The target is a bacterial DUF4242 domain-containing protein, possibly just one domain of it. The site spans two helices and their neighbouring loops, mixing nonpolar surface with several acidic side chains.

Target sequence: MAKFLVVHPVGKELTLEKATPVAKAVKAGSAVDAYWVRSWYAREEGKLYCEWDGEDAESVRQVLTEAAPDFPTEGVYKIEMMFSSEDFR

Starting antibody Fv: VH: EVQLQQSGPELVKPGASVKISCKASGYTLKRSKFNWVKQSHGKSLEWIGDIFPNSDFISYNQKFKARATLTVDKSSSTAYMELRSLTSEDSAVYYCVKLLFKKKNKPNGEVWGTGTTVTVSS VL: DIVMTQSPASLAVSLGQRATISCRASKSVSLFGQQNLHWYQQKPGQPPKLLIYLGTKVHSGVPVRFSGSGSGTDFTLNIHPVEEEDVATYYCQHRDFSPDTFGSGTKLEIK

Computed backbone of the complex, before any changes:
């Protein structure tokens, strides 16, 4: 399993109420090969950033396109490295 | 190519139940939900509910929730819609629908099943 | 929930002319910067066929004489020029990750 960042251009008016149906669809469409972990919303940029665990980028894209086909996706990016400030004390 | 083959027409009495099948073939859309739609008198369209094949997540139109049951047989890629306590108002064509995932160089779209005519008569 | 109102209920248009079909939502169908409004064509004895998705996007294989416009609550399907094969009933649909709602339909005939 690898780590992925997914970017959704959702606009500046996202609320939890608006996000909940699509989140449920993504979770219900998730499989062992692609799992949604968590998200961050940047209101000023109008973007939702989602962390995924997946076998490959295509498996992540398939969940999004098949379970939430009208949900806009800007990109699916494989995360090769993660750094923590604790690693550089 | 994705195809949705539905079971044949049903003639049933008031108060009975019907169970309609919808078999997906071609590319297996493992993560896309099956939607069920009713069309009365060949005009109005009404969403009944949907079910995701890889989970038991099911959504129902409140009008049908008490009488409808959606299921999926994952091994055969077949969805089922059971409608109970039938009345003449349930006489309609029933469709299953799957949204197509984006295939190379194709936009999003959908596939409609062949339709199942249910006739409720006394 | 959202009520989809189509007008007219039926429409007769001469070959080669423009057909204009309206769909009004009881509240905005804009979500995530997209118009979650779709148009379908249904010919007798056949299931509905997707024409336009997300308000304006033409589905693969649909002739360019079909176009969608509008935003928020007011949407229009245009057919220009109308051809004999366009005799059908047209439906608008709102999709919002459950539930879905449909308009009552517009029957197009040739004058």
């Amino acid at each position: 399993m690898a780590k992925f960042l997914v970017v959704h251009p959702v606009g500046k008016e996202l609320t939890l109420e608006k996000a909940t149906p699509v989140a449920k669809a993504v979770k219900a469409g998730s499989a062992v090969d692609a799992y949604w972990v968590r998200s961050w919303y940047a209101r000023e940029e109008g973007k939702l950033y989602c962390e995924w665990d997946g076998e490959d980028a295509e498996s992540v894209r398939q969940v999004l396109t098949e379970a939430a086909p009208d949900f806009p996706t800007e990109g699916v990016y494989k995360i090769e490295m993660m750094f923590s400030s604790e690693d550089f004390r | 190519e994705v195809q949705l083959q539905q079971s044949g027409p049903e003639l049933v009495k008031p108060g009975a139940s019907v169970k309609i099948s919808c078999k997906a073939s071609g590319y297996t859309l493992k993560r896309s939900k099956f939607n069920w739609v009713k069309q009365s008198h060949g005009k109005s369209l009404e969403w009944i509910g949907d079910i995701f094949p890889n989970s038991d997540f099911i959504s129902y139109n409140q009008k049908f929730k008490a009488r409808a049951t959606l299921t999926v047989d994952k091994s055969s890629s077949t969805a089922y819609m059971e409608l109970r306590s039938l009345t003449s108002e349930d006489s309609a064509v029933y469709y299953c629908v799957k949204l197509l995932f984006k295939k190379k160089n194709k936009p999003n779209g959908e596939v409609w099943g062949t339709g199942t005519t249910v006739t409720v008569s006394s | 929930d959202i009520v989809m109102t189509q007008s007219p209920a039926s429409l007769a248009v001469s070959l080669g002319q423009r057909a204009t079909i309206s769909c009004r939502a009881s509240k905005s169908v804009s979500l995530f910067g997209q118009q979650n409004l779709h148009w379908y064509q249904q010919k007798p004895g056949q299931p509905p066929k997707l024409l336009i998705y997300l308000g304006t996007k033409v589905h693969s294989g649909v002739p360019v004489r079909f176009s969608g416009s509008g935003s928020g609550t007011d949407f229009t399907l245009n057919i220009h020029p109308v051809e004999e094969e366009d005799v059908a009933t047209y439906y608008c649909q709102h999709r919002d990750f459950s539930p879905d709602t449909f308009g009552s339909g517009t029957k197009l005939e040739i004058k």

All structures and outcomes here are computed predictions, and none has been tested at the bench. Residues are numbered sequentially along each chain, not by an antibody scheme. Each candidate is made from the current lead, initially the starting Fv, and its mutations carry forward only if it outperforms that lead.

## Candidate 1: heavy-chain S32I+F57Y

Heavy-chain Ser32 in CDR-H1 rests against target Glu66, while Phe57 in CDR-H2 meets target Lys24 and Ala28. The pair underperforms in silico. No reliable binding geometry emerges, and this candidate alone cannot separate the two mutations.

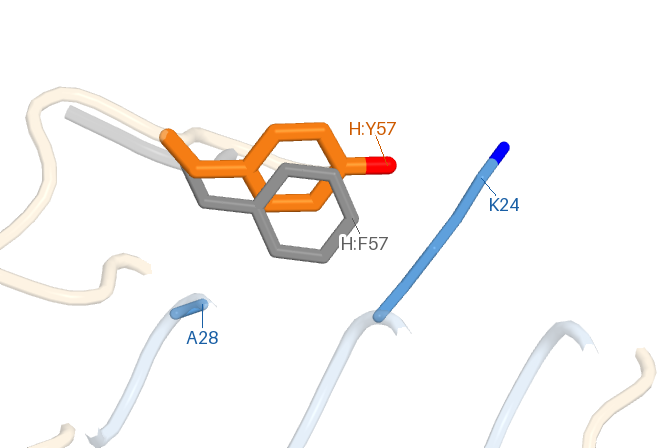
Heavy-chain F57Y, with the old side chain in gray, the new one in orange, and target Lys24 and Ala28 in blue. Only one of the repeated predictions is pictured each time, with dashes for its possible hydrogen bonds; the discussion ignores those that don't recur across predictions.

## Candidate 2: heavy-chain F52I

Heavy-chain Phe52 in CDR-H2 lies across target Ala25, Ala28 and Ala67. Isoleucine is predicted to weaken binding sharply. Its contacts are uncertain, but a branched side chain probably covers this alanine patch less well than a flat ring.

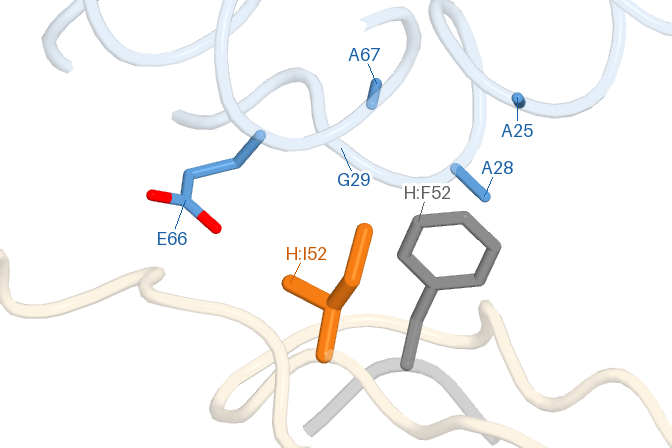
Heavy-chain F52I with target Ala25, Ala28 and Ala67.

## Candidate 3: heavy-chain S32I

This time heavy-chain Ser32, the neighbour of target Glu66, changes alone. The mutation is predicted to diminish binding, so it could account for candidate 1 too. The Fv has no clear placement, though isoleucine may be too bulky or nonpolar beside the glutamate.

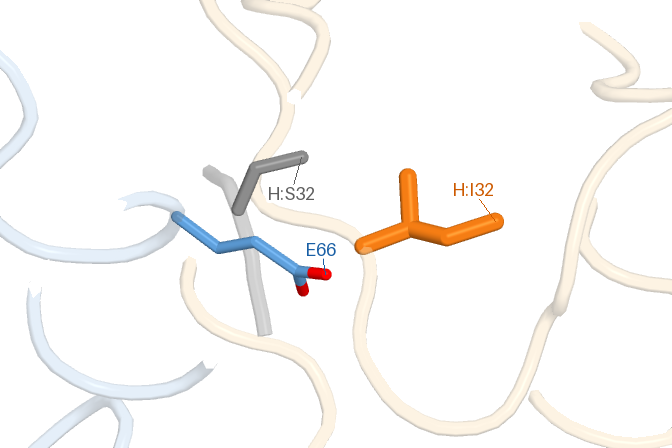
Heavy-chain S32I beside target Glu66.

## Candidate 4: light-chain F97N

Light-chain Phe97 in CDR-L3 nestles among target Pro21, Val22, Ala68, Asp70 and Phe71. The asparagine variant underperforms in silico. Only the Pro21 contact survives, suggesting that a short polar side chain leaves this largely hydrophobic spot unfilled.

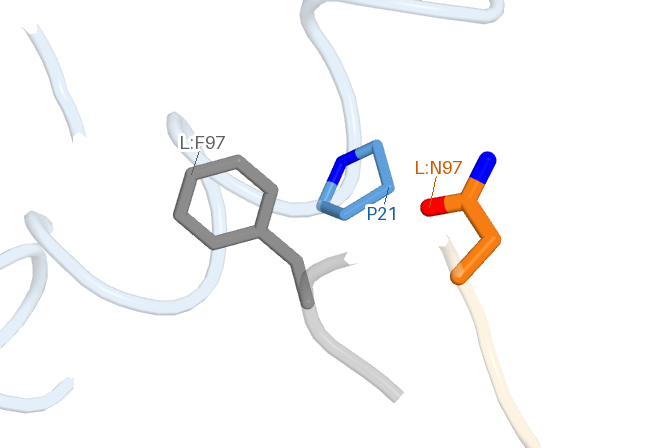
Light-chain F97N next to target Pro21.

## Candidate 5: heavy-chain L99V + light-chain N36K

Heavy-chain Leu99 in CDR-H3 contacts target Pro69, and light-chain Asn36 in CDR-L1 just grazes target Asp70. Together, the mutations are predicted to weaken binding. The modelled complex is too uncertain to show why: valine might fall short of the proline, or lysine might crowd the interface despite its complementary charge.

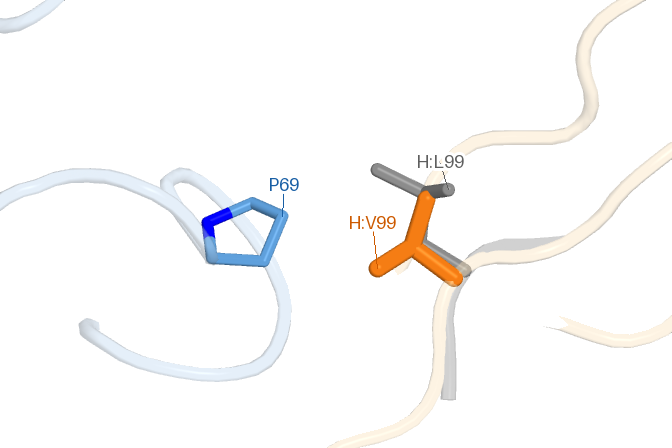
Heavy-chain L99V with target Pro69.

## Candidate 6: heavy-chain L99V + light-chain R95S

The same shortening beside target Pro69 now accompanies a change to light-chain Arg95 in CDR-L3, which forms a salt bridge with target Asp70. This candidate underperforms badly in silico. No dependable contacts emerge. The steeper drop than in candidate 5 hints at the lost salt bridge, although R95S is not isolated.

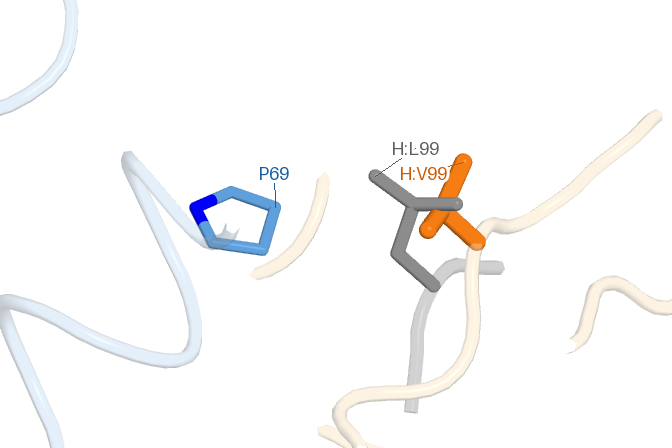
Heavy-chain L99V alongside target Pro69.

## Candidate 7: heavy-chain R31F

Heavy-chain Arg31 in CDR-H1 makes a salt bridge to target Asp33 and a hydrogen bond to Gln62. It also lies along target Val63 and Glu66, with a backbone hydrogen bond to the latter. Phenylalanine is predicted to diminish binding greatly. The arrangement is unresolved, but a neutral ring cannot supply arginine's charge or side-chain hydrogen bonds, which likely explains the loss.

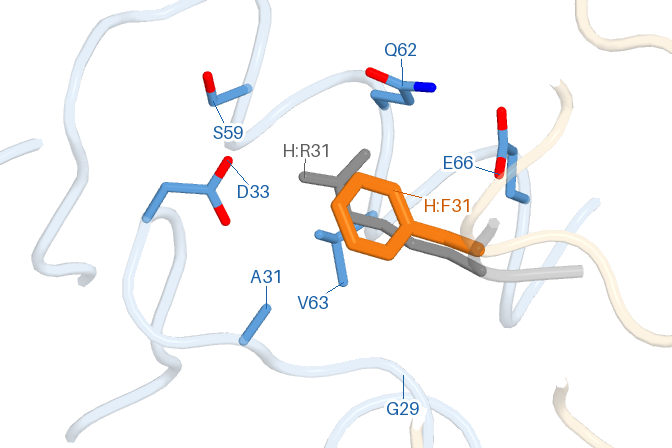
Heavy-chain R31F among target Asp33, Gln62, Val63 and Glu66.

## Candidate 8: heavy-chain R31P + light-chain F97P

Prolines replace heavy-chain Arg31, the partner of target Asp33, and light-chain Phe97, which sits against target Pro21, Val22 and Phe71. The combination is predicted to weaken binding severely. No convincing complex forms in the prediction. Both side chains' interactions are presumably lost, and proline may also distort either loop.

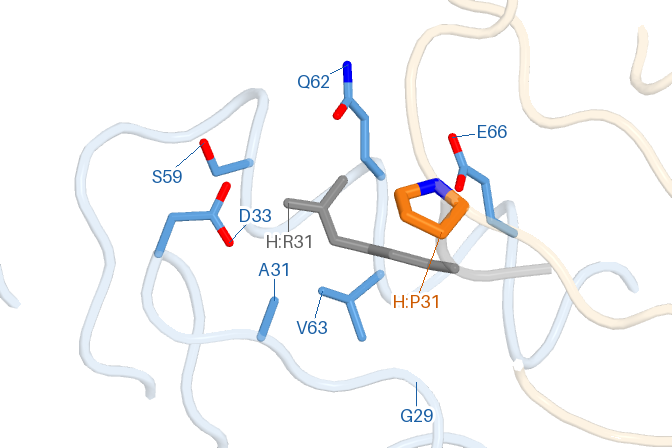
Heavy-chain R31P with target Asp33, Gln62, Val63 and Glu66.

## Candidate 9: light-chain F32M

Light-chain Phe32 in CDR-L1 occupies a hydrophobic patch formed by target Val10, Leu14, Val22, Phe71 and Pro72. Methionine underperforms by a wide margin in silico. Its position is uncertain, but since it is also nonpolar, the ring's shape and rigidity seem to matter.

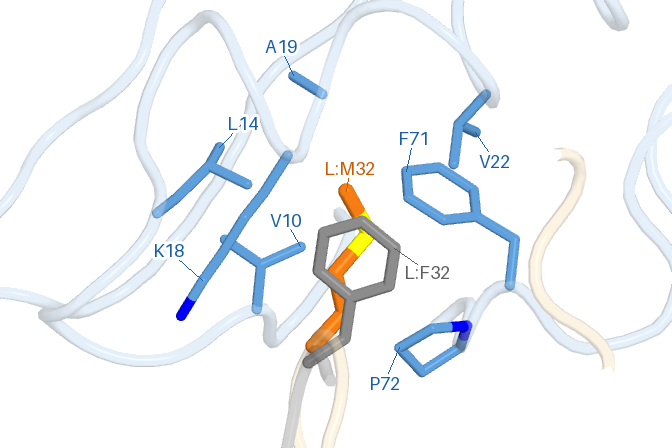
Light-chain F32M amid target Val10, Leu14, Val22, Phe71 and Pro72.

## Candidate 10: heavy-chain S55L + light-chain F32N

Heavy-chain Ser55 in CDR-H2 has no consistent target contact, whereas light-chain Phe32 fills the patch around target Val10 and Leu14. The pair is predicted to diminish binding substantially. There is no trustworthy geometry to inspect. Losing the ring is the likelier cause given candidate 9, though S55L may contribute.

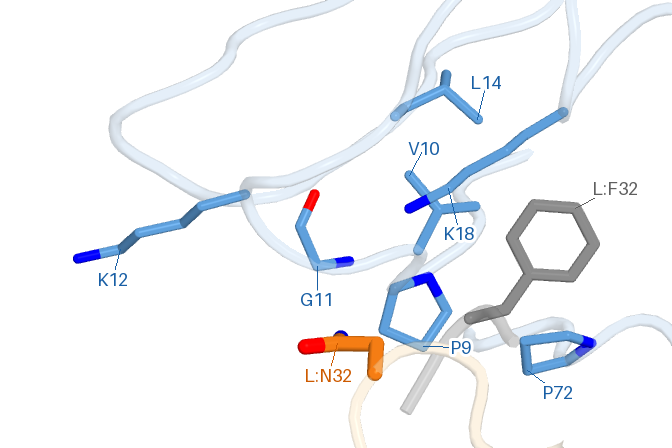
Light-chain F32N near target Val10, Leu14 and Pro72.

## Candidate 11: light-chain F32K

Lysine now replaces light-chain Phe32 at the same nonpolar patch. This is predicted to weaken binding drastically. The new contacts cannot be assigned, but burying a charge would plausibly add to the cost of removing the ring.

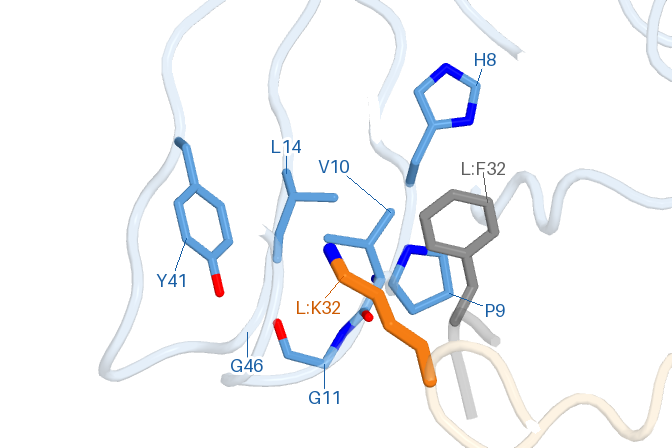
Light-chain F32K with target Pro9, Val10 and Leu14.

## Candidate 12: heavy-chain K30R+F52G

Heavy-chain Lys30 in CDR-H1 only brushes target Glu66, while Phe52 covers the target's alanine patch. The double mutant underperforms heavily in silico. Its docking is unclear. K30R is conservative and glycine removes a whole side chain, so F52G is the main suspect, consistent with candidate 2.

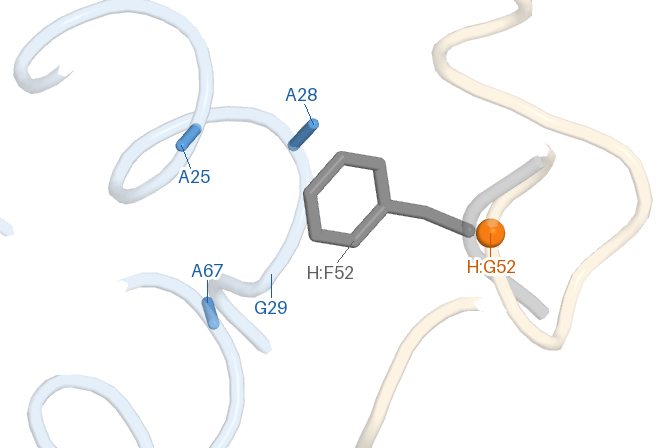
Heavy-chain F52G opposite target Ala25, Ala28, Gly29 and Ala67.

## Candidate 13: heavy-chain L29S + light-chain Q34R

Heavy-chain Leu29 in CDR-H1 makes marginal contact with target Glu66. Light-chain Gln34 in CDR-L1 hydrogen-bonds to the backbone of target Asp70 and touches Pro72. Changing both is predicted to diminish binding steeply. With the complex poorly defined, the cause stays open: arginine may break that hydrogen bond, or serine may loosen the heavy-chain loop.

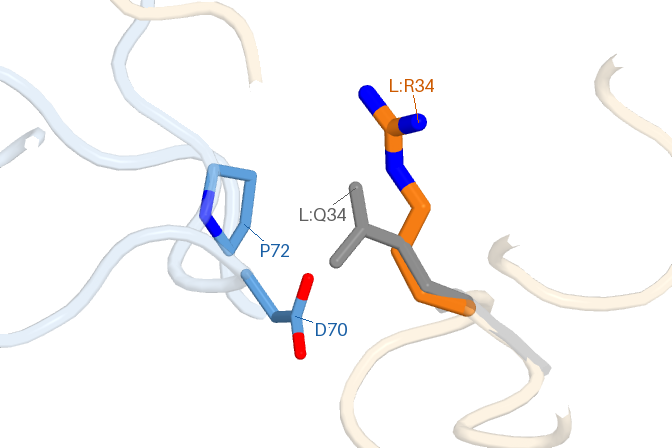
Light-chain Q34R beside target Asp70 and Pro72.

## Candidate 14: light-chain F32L+R95G

These mutations replace light-chain Phe32 in the hydrophobic patch and Arg95 opposite target Asp70. The candidate underperforms severely in silico, with no settled binding mode. Losing both ring and salt bridge is a plausible reason, but their shares cannot be separated.

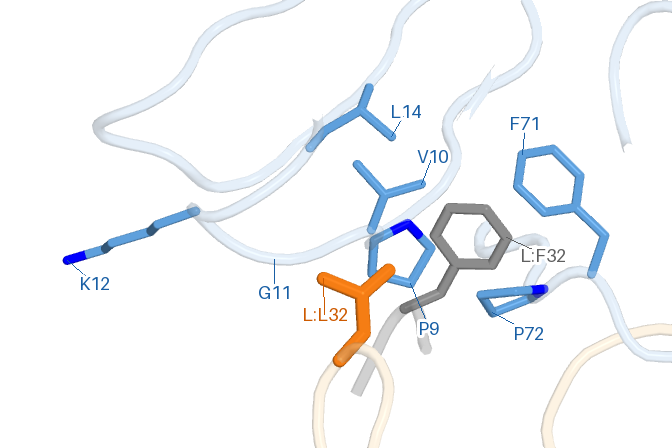
Light-chain F32L with target Val10, Leu14, Phe71 and Pro72.

## Candidate 15: heavy-chain S55K

Heavy-chain Ser55, which has no regular partner on the target, becomes lysine. The change is predicted to weaken binding. Lysine does reach target Ala28, so the contacts alone don't explain the result. A long charged side chain may simply suit this spot poorly.

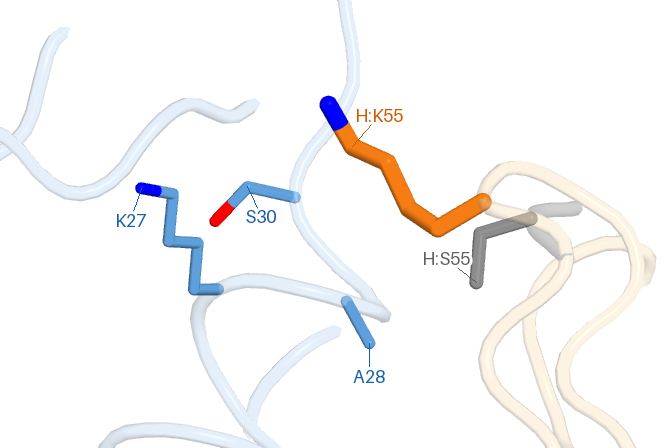
Heavy-chain S55K near target Lys27, Ala28 and Ser30.

## Candidate 16: heavy-chain F57Y+F101S

Heavy-chain Phe57 touches target Lys24 and Ala28, and Phe101 in CDR-H3 leans on target Thr65 and Glu66. The pair is predicted to boost binding and replaces the starting Fv as the current lead.

Heavy-chain Tyr57 meets target Lys27 and Ala28, while heavy-chain Ser101 makes no lasting contact. Tyrosine keeps the ring and adds a hydroxyl that may suit an exposed edge, and serine may let CDR-H3 settle more easily. Neither can take the credit alone, and the contacts offer no clear explanation.

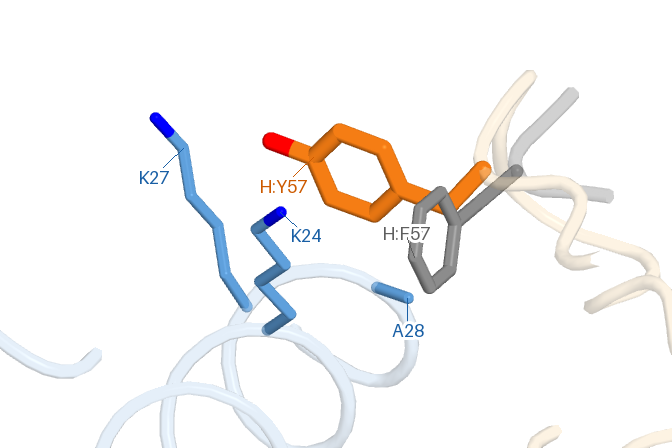
Heavy-chain F57Y with target Lys24, Lys27 and Ala28.

## Candidate 17: heavy-chain N54V

In the current lead, heavy-chain Asn54 in CDR-H2 only skims target Ala28. Valine is predicted to strengthen binding and is kept.

It sits against target Gly29. In addition, heavy-chain Ser55 gains a hydrogen bond to the backbone of target Ala28, and heavy-chain Arg31 picks up contact with target Gln62. A compact nonpolar side chain probably fits well over the glycine, helping seat the loop against the end of the helix.

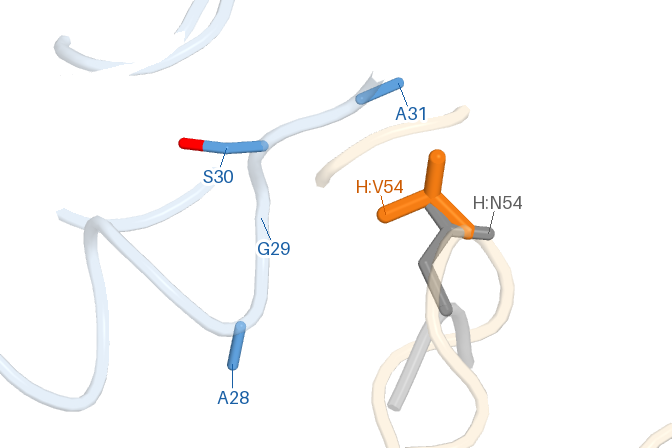
Heavy-chain N54V alongside target Ala28, Gly29, Ser30 and Ala31.

## The resulting design

Candidate 17 is the best overall, carrying heavy-chain N54V+F57Y+F101S with an unchanged light chain. It far outperforms the starting Fv in silico, although its interface is predicted with only moderate confidence.

Final sequence: VH: EVQLQQSGPELVKPGASVKISCKASGYTLKRSKFNWVKQSHGKSLEWIGDIFPVSDYISYNQKFKARATLTVDKSSSTAYMELRSLTSEDSAVYYCVKLLSKKKNKPNGEVWGTGTTVTVSS VL: DIVMTQSPASLAVSLGQRATISCRASKSVSLFGQQNLHWYQQKPGQPPKLLIYLGTKVHSGVPVRFSGSGSGTDFTLNIHPVEEEDVATYYCQHRDFSPDTFGSGTKLEIK

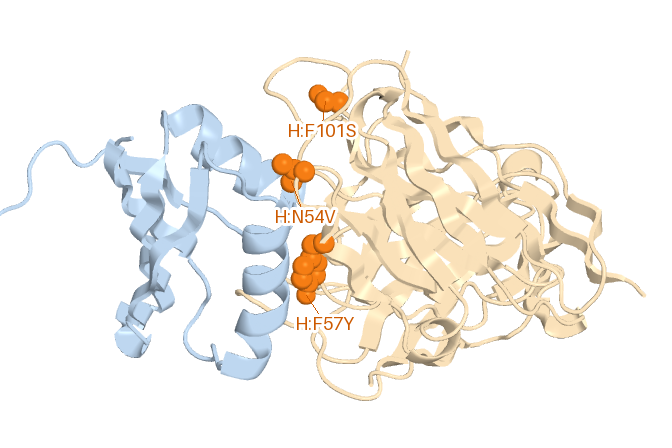
The whole final complex, with the target in pale blue, the binder in pale orange and heavy-chain N54V+F57Y+F101S as orange spheres.

## What this target wants

The predictions favor aromatic rings on the target's nonpolar surfaces: heavy-chain Phe52 over the alanines, light-chain Phe32 by target Val10 and Leu14, and light-chain Phe97 by target Pro21 and Val22. They also favor arginines facing acids, with heavy-chain Arg31 at target Asp33 and light-chain Arg95 at target Asp70. Support for keeping light-chain Arg95 and Gln34, and heavy-chain Leu99, comes only from paired mutations.

The room for predicted improvement lies around this core. Valine suits heavy-chain position 54, and tyrosine at 57 works in combination with serine at 101. Small serines are preferred over isoleucine at heavy-chain position 32 and lysine at 55.

Avoid trading the core rings for polar or charged residues, and don't assume another hydrophobe will do: even isoleucine at heavy-chain 52 and methionine at light-chain 32 are predicted to weaken binding greatly.